Scientist: The target is a Velvet domain-containing protein from Stachybotrys.

Target sequence: MPSASIVRQPPHRAPLNAPMSPQPSVELRVRNSQANAYYFCMAVLVDVHGQVIDKGLAGDNMPGGVAGRRSGNRTPITFEFVDLEVGVVCHCAIRIDIYLMDQTGSNLVAQVTTRDIEVCNN

Starting nanobody, numbered sequentially along the chain: QVQLQESGGGLVQPGGSLRLSCAASGDISDVYAMGWYRQAPGHQRELVAVKFKGPYRFYTESVKGRFTISRDNARKMVYLQMNSLKPEDTAVYYCNAEAIRRYSPPNEVYNYWGQGTQVTVSS

Predicted complex (target, then binder):
Amino acid sequence: MPSASIVRQPPHRAPLNAPMSPQPSVELRVRNSQANAYYFCMAVLVDVHGQVIDKGLAGDNMPGGVAGRRSGNRTPITFEFVDLEVGVVCHCAIRIDIYLMDQTGSNLVAQVTTRDIEVCNN
Amino acid sequence: QVQLQESGGGLVQPGGSLRLSCAASGDISDVYAMGWYRQAPGHQRELVAVKFKGPYRFYTESVKGRFTISRDNARKMVYLQMNSLKPEDTAVYYCNAEAIRRYSPPNEVYNYWGQGTQVTVSS
Repeated sequence: MPSASIVRQPPHRAPLNAPMSPQPSVELRVRNSQANAYYFCMAVLVDVHGQVIDKGLAGDNMPGGVAGRRSGNRTPITFEFVDLEVGVVCHCAIRIDIYLMDQTGSNLVAQVTTRDIEVCNN
Repeated sequence: QVQLQESGGGLVQPGGSLRLSCAASGDISDVYAMGWYRQAPGHQRELVAVKFKGPYRFYTESVKGRFTISRDNARKMVYLQMNSLKPEDTAVYYCNAEAIRRYSPPNEVYNYWGQGTQVTVSS
């Protein structure tokens, strides 16, 4: 099973309708034999109960993965977000769902959730 | 509800070209990718090409350099230009739209399919 982790957390407090700083970053570690596959992720905003806040994120929420230098029998695949904004006042988190695209289609391979974010009016 | 309508299949000689078209209707707001799969008799359906929202495209290895996927967002159309066709490309080609239903774990990938259009490459 590949394993995923948040390697850069979003801020504890984020502005409404403006890019958060820092932007989150996620790493998926895969077997070296699986490193040439195409990975992408989808970020969604979730509330304190884990329920999706529909259309609560703006910006590019579906970056592709970039393979890094292998380490032992594993290769890190990194997903970088660059311009995410939260469009609602909330106490929330970002769930990142990671997919492998293969000849049968998209397959969910991991999910991770950031720390909580308080989004306030500016 | 997304509905997909394919066109452009047919019989062609090896080395020939075909252009498949797919028209989408309905609410595509949850659709993150549109593309083409194919299924030959006795085989599982396989991904051929997909166009993601952003600039990214994916092609299965056997079609790289020969097939080109493109999208007309204004008309909700996706196209597959197939050049240098080989007998091995013979299959029913299905337009596909993938959406992710994100409202509760686990996520559900949800697929919309067209009816299929036959492509036959024979000498």

Colleague: Every structure and outcome here is a prediction, with no measured affinity behind it.

Scientist: How does the binder fare with tyrosine in place of Val50 in CDR2 and leucine in place of Ile100 in CDR3?

Colleague: It ranks lower than the starting design, which remains our reference. Val50 grazes the target's Met101, and Ile100 rests against its Met42 and Tyr99. The mutant has no reliably modelled pose, so contacts cannot tell us which edit is responsible.

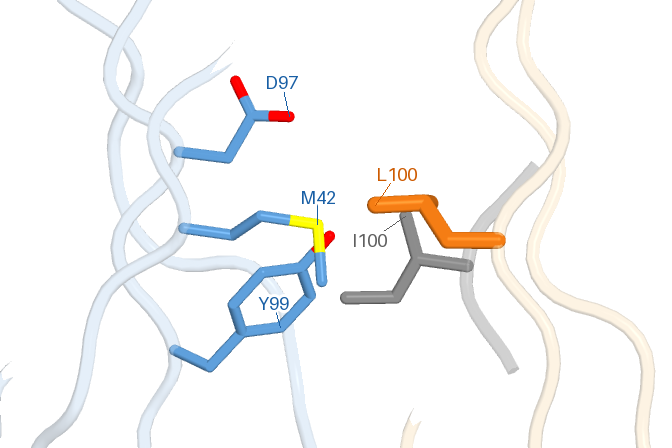
Leucine in place of Ile100 near target Met42, Asp97 and Tyr99, with the old side chain gray, the new one orange and target residues blue. Throughout, dashed lines are the polar contacts of just the one model drawn; the description keeps to bonds found in a majority of the models.

Scientist: What about histidine in place of Pro106 in CDR3?

Colleague: That ranks far higher and becomes the reference. Proline has no consistent partner, whereas histidine lies against the target's Leu108. Its ring plausibly covers hydrophobic surface that proline leaves exposed, and removing proline may also let the loop settle differently.

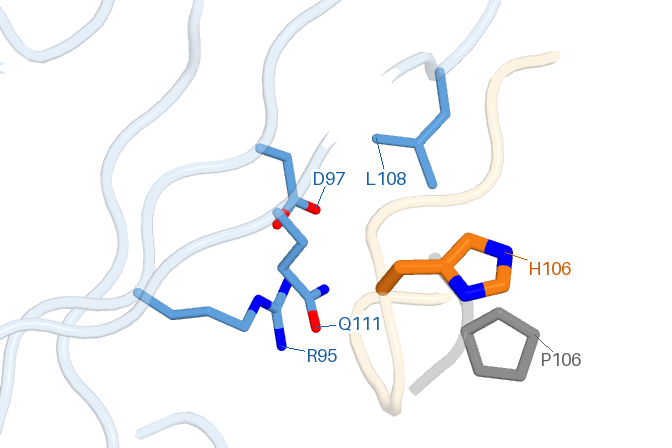
Histidine in place of Pro106, with target Arg95, Asp97, Leu108 and Gln111.

Scientist: And phenylalanine in place of Tyr32 in CDR1, with alanine in place of Ile100?

Colleague: The mutant ranks far lower. Phenylalanine keeps the target's Phe40 and Met62 but loses Met42, which alanine hardly reaches either. Both edits withdraw from the same methionine, so poorer hydrophobic coverage is a likely cause, though I cannot divide the blame.

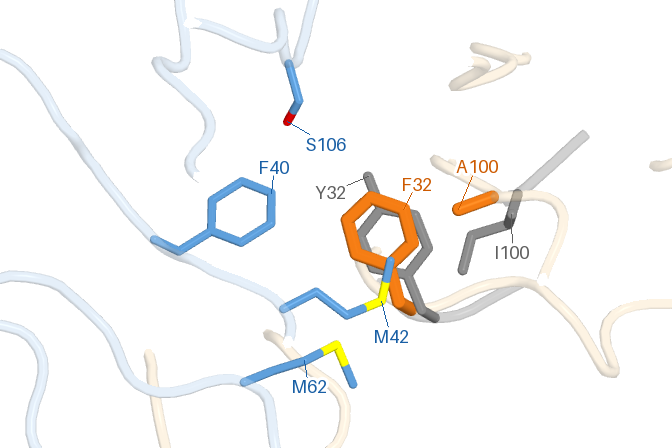
Phenylalanine in place of Tyr32 and alanine in place of Ile100, with target Phe40, Met42, Met62 and Ser106.

Scientist: Suppose we put alanine in place of Ser104 in CDR3?

Colleague: It ranks lower, so serine stays. Either side chain only brushes the target's Gly50, Gln51, Val52 and Arg95. Packing elsewhere shifts in both directions, leaving no clear explanation.

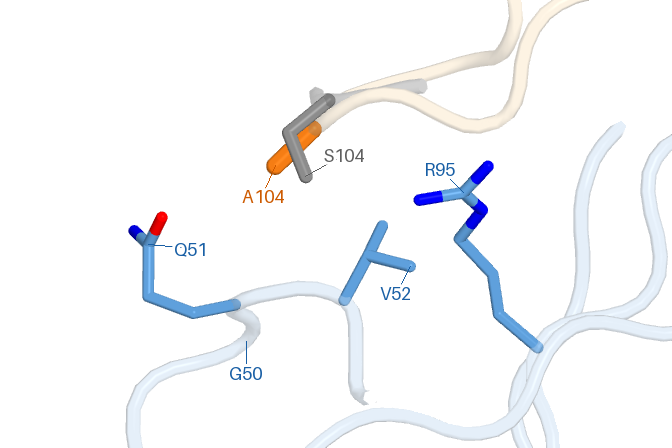
Alanine in place of Ser104, with target Gly50, Gln51, Val52 and Arg95.

Scientist: What does tyrosine in place of Ala33 in CDR1 do?

Colleague: The design drops below the reference. Alanine has no stable contact, and tyrosine reaches the target's Met101, but the binder's neighboring Tyr32 loses target Met42. The larger ring may disturb existing packing.

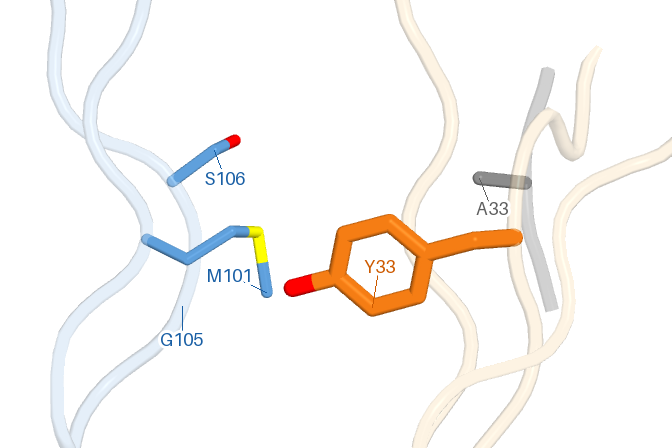
Tyrosine in place of Ala33, with target Met101, Gly105 and Ser106.

Scientist: How about serine in place of Pro55 in CDR2, plus glutamate in place of Asn107 in CDR3?

Colleague: Together they rank lower. Serine hydrogen-bonds to the target's Asp60, which proline only skims. Glutamate forms a salt bridge with target Arg95, but gives up asparagine's packing against Met42 and its hydrogen bonds involving Asp97 and Tyr99. It also brings negative charge close to Asp97, so a neutral residue probably suits this mixed-charge patch better.

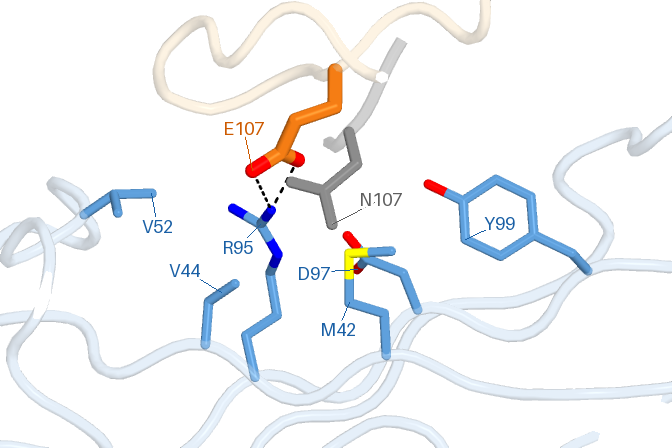
Glutamate in place of Asn107, with target Met42, Val44, Val52, Arg95, Asp97 and Tyr99.

Scientist: And phenylalanine in place of Val50, with serine in place of His106?

Colleague: This mutant also ranks lower. Phenylalanine meets the target's Met101, as valine does in the reference. Serine makes only glancing contact with target Leu108 and the nearby Arg95, Asp97 and Gln111. That fits the idea that histidine's ring matters, although the phenylalanine could contribute to the drop.

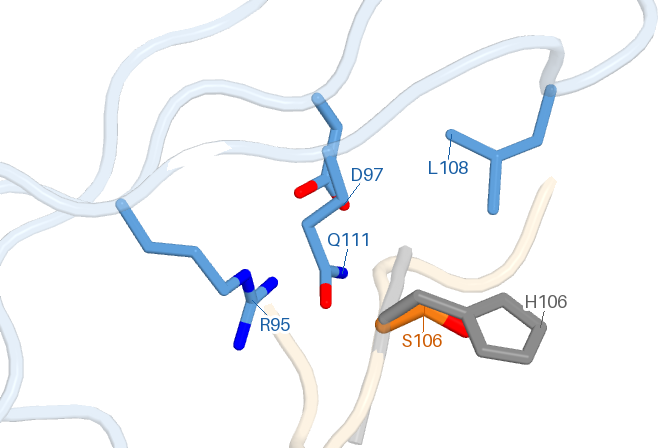
Serine in place of His106, with target Arg95, Asp97, Leu108 and Gln111.

Scientist: What happens with arginine in place of Tyr56 in CDR2 and isoleucine in place of Val109 in CDR3?

Colleague: The pair ranks higher, and both edits enter the reference. Tyrosine sits against the target's Gly64. Arginine lies along Pro63 and hydrogen-bonds to Tyr38 and the backbone of Met62, a good use of a long side chain with a hydrogen-donating tip. Isoleucine keeps valine's contact with target Tyr99. Arginine makes the more visible change, but neither edit is tested alone.

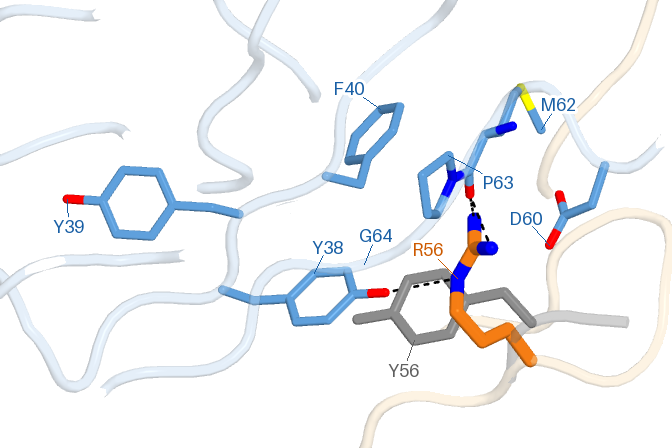
Arginine in place of Tyr56, with target Tyr38, Phe40, Asp60, Met62, Pro63 and Gly64.

Scientist: On that reference, what about tyrosine in place of Ala33 together with alanine in place of Ser104?

Colleague: The combination ranks lower. Tyrosine again reaches the target's Met101. In this reference, Ser104 hydrogen-bonds to the backbone of target Gly50 and Val52, and alanine, lacking a hydroxyl, loses those bonds. The binder's framework residues Tyr37 and Arg45 also let go of target Gln103. Either edit could be responsible.

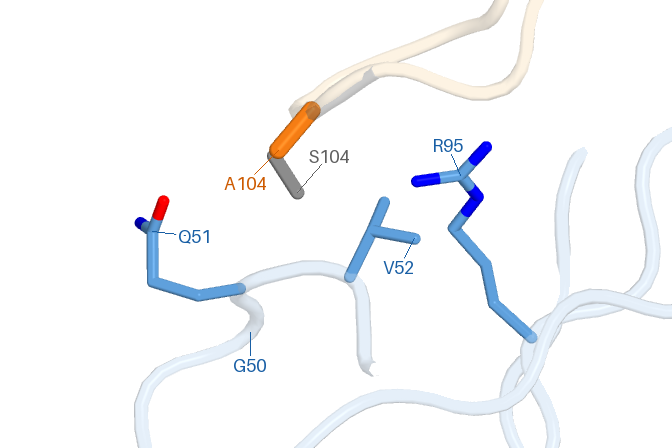
Alanine in place of Ser104, with target Gly50, Gln51, Val52 and Arg95.

Scientist: And just tyrosine in place of Ala33, on the same reference?

Colleague: Alone, it ranks lower too. It touches the target's Met101 and hydrogen-bonds to its Ser106, while the binder's Tyr32 loses its own bond to that serine and its contact with Phe40. The added ring seems to gain contacts at its neighbor's expense.

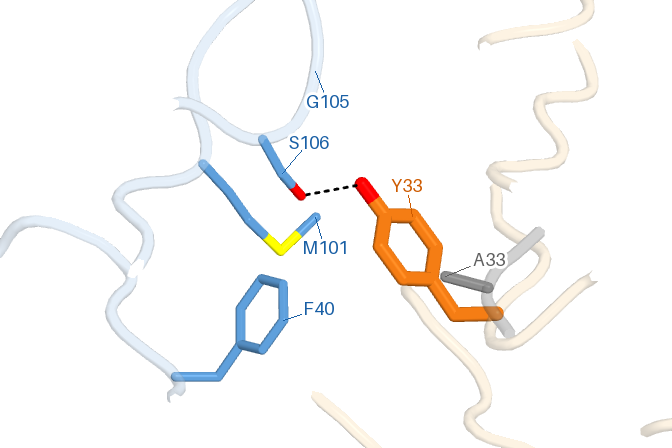
Tyrosine in place of Ala33, with target Phe40, Met101, Gly105 and Ser106.

Scientist: What about valine in place of Ile100, with alanine in place of Ser104?

Colleague: That ranks higher, and we carry both forward. Valine preserves contact with the target's Met42. Alanine stays against target Gln51 but gives up serine's hydrogen bonds, so the contacts do not explain the gain. Since the alanine edit alone ranks lower on an earlier reference, valine may be helping, or the alanine's effect may depend on its surroundings.

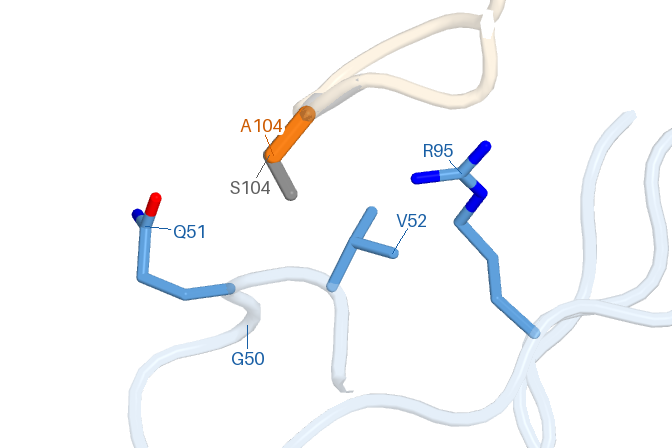
Alanine in place of Ser104, with target Gly50, Gln51, Val52 and Arg95.

Scientist: How does tyrosine in place of Ala33 fare with leucine in place of Arg102 in CDR3?

Colleague: It ranks far lower. Tyrosine meets the target's Met101, while leucine keeps arginine's contact with Val44 and adds Val52. Elsewhere, the binder's Arg45 and Glu98 lose contacts with target Gln103 and Gly105. Removing a positive charge may matter, but the tyrosine is already unfavorable alone, so leucine's share is uncertain.

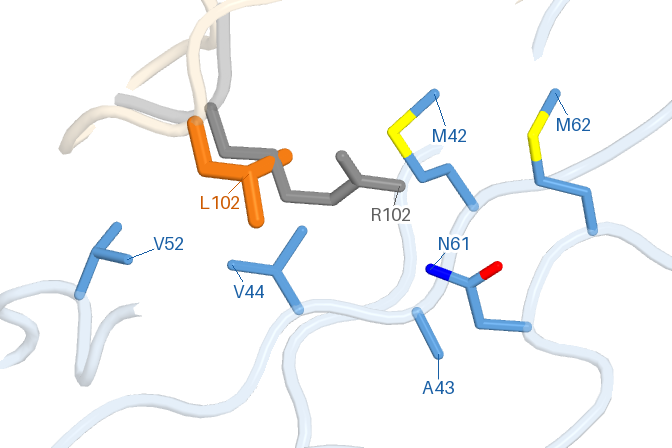
Leucine in place of Arg102, with target Met42, Val44, Val52, Asn61 and Met62.

Scientist: And isoleucine in place of both Val50 and Arg56?

Colleague: The mutant ranks below the reference. At position 50, contact with the target's Met101 persists. At 56, isoleucine still touches target Pro63, but loses Gly64 and cannot reproduce arginine's hydrogen bonds to Tyr38 and Met62. This suggests the polar tip is useful, without isolating its effect.

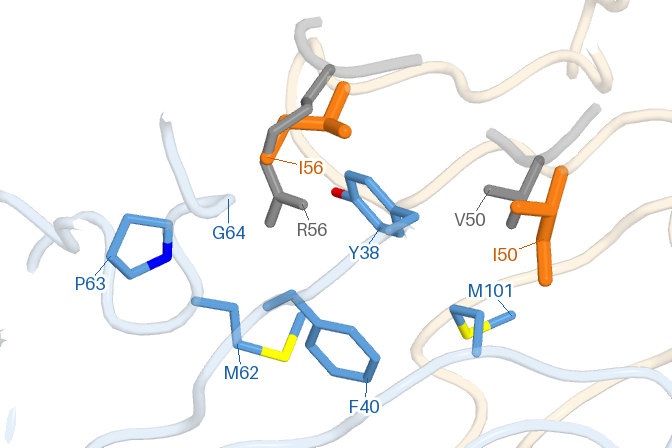
Isoleucine in place of both Arg56 and Val50, with target Tyr38, Phe40, Met62, Pro63, Gly64 and Met101.

Scientist: What does proline in place of Asn107 do?

Colleague: It sends the design far lower in rank. Asparagine hydrogen-bonds to the target's Arg95, Asp97 and Tyr99, and proline trades all that for contact with Leu108. The backbones of binder Tyr103 and Pro105 lose their bonds to Arg95 as well. Proline cannot donate hydrogen bonds and restricts the backbone, so it probably unsettles this whole stretch.

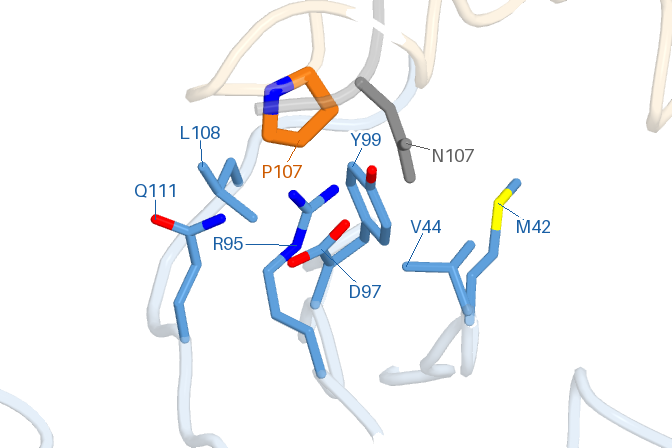
Proline in place of Asn107, with target Met42, Arg95, Asp97, Tyr99 and Leu108.

Scientist: And tyrosine in place of both Phe52 and Phe58 in CDR2?

Colleague: That pair ranks far lower. Both rings still meet the target's Tyr38, and position 52 keeps Phe40 but loses Met101. Hydroxyls may be costly to bury in this largely hydrophobic patch, though the small change in contacts does not fully explain so large a fall.

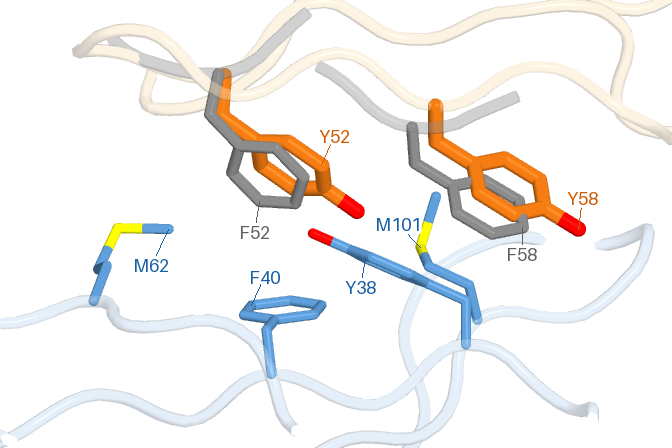
Tyrosine in place of both Phe52 and Phe58, with target Tyr38, Phe40, Met62 and Met101.

Scientist: Which design is best overall?

Colleague: The one carrying Arg56, Val100, Ala104, His106 and Ile109. It ranks far higher than the start, and its interface is predicted with confidence.

Final sequence: QVQLQESGGGLVQPGGSLRLSCAASGDISDVYAMGWYRQAPGHQRELVAVKFKGPRRFYTESVKGRFTISRDNARKMVYLQMNSLKPEDTAVYYCNAEAVRRYAPHNEIYNYWGQGTQVTVSS

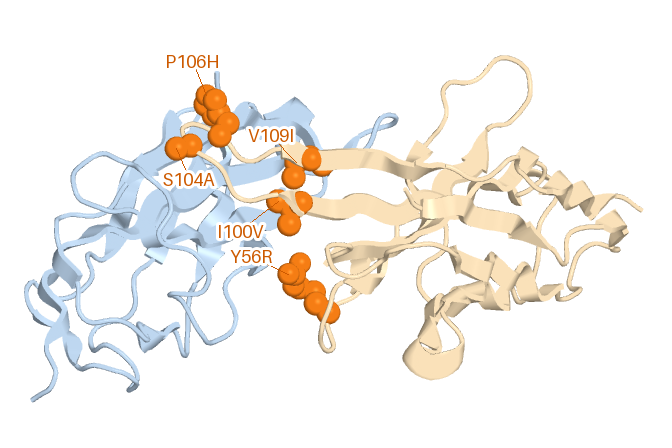
The final complex, with the target pale blue, the binder pale orange and side chains that differ from the start as orange spheres.

Scientist: So what does this target want from a binder?

Colleague: The predictions favor close hydrophobic coverage of the target's Tyr38, Phe40, Met42, Met62 and Met101. The binder supplies it with aromatic Tyr32, Phe52 and Phe58 and aliphatic Leu47, Val50 and Val100, while its Ile109 covers target Tyr99.

The clearest single gain is the ring of binder His106 against target Leu108. Beside it, the predictions favor neutral, polar Asn107, bonding to target Arg95, Asp97 and Tyr99. Binder Arg56 offers a long hydrogen-bond donor for target Tyr38 and the Met62 backbone, and binder Arg45 and Glu98 bond to the target loop around Gln103 and to Ser106.

They disfavor tyrosine at binder position 33 and proline at 107. Paired edits also caution against glutamate at 107, extra bulk at 50, shrinking 100 to alanine, and adding hydroxyls at 52 and 58. Alanine at 104 is favored only in the mutant that also carries Val100.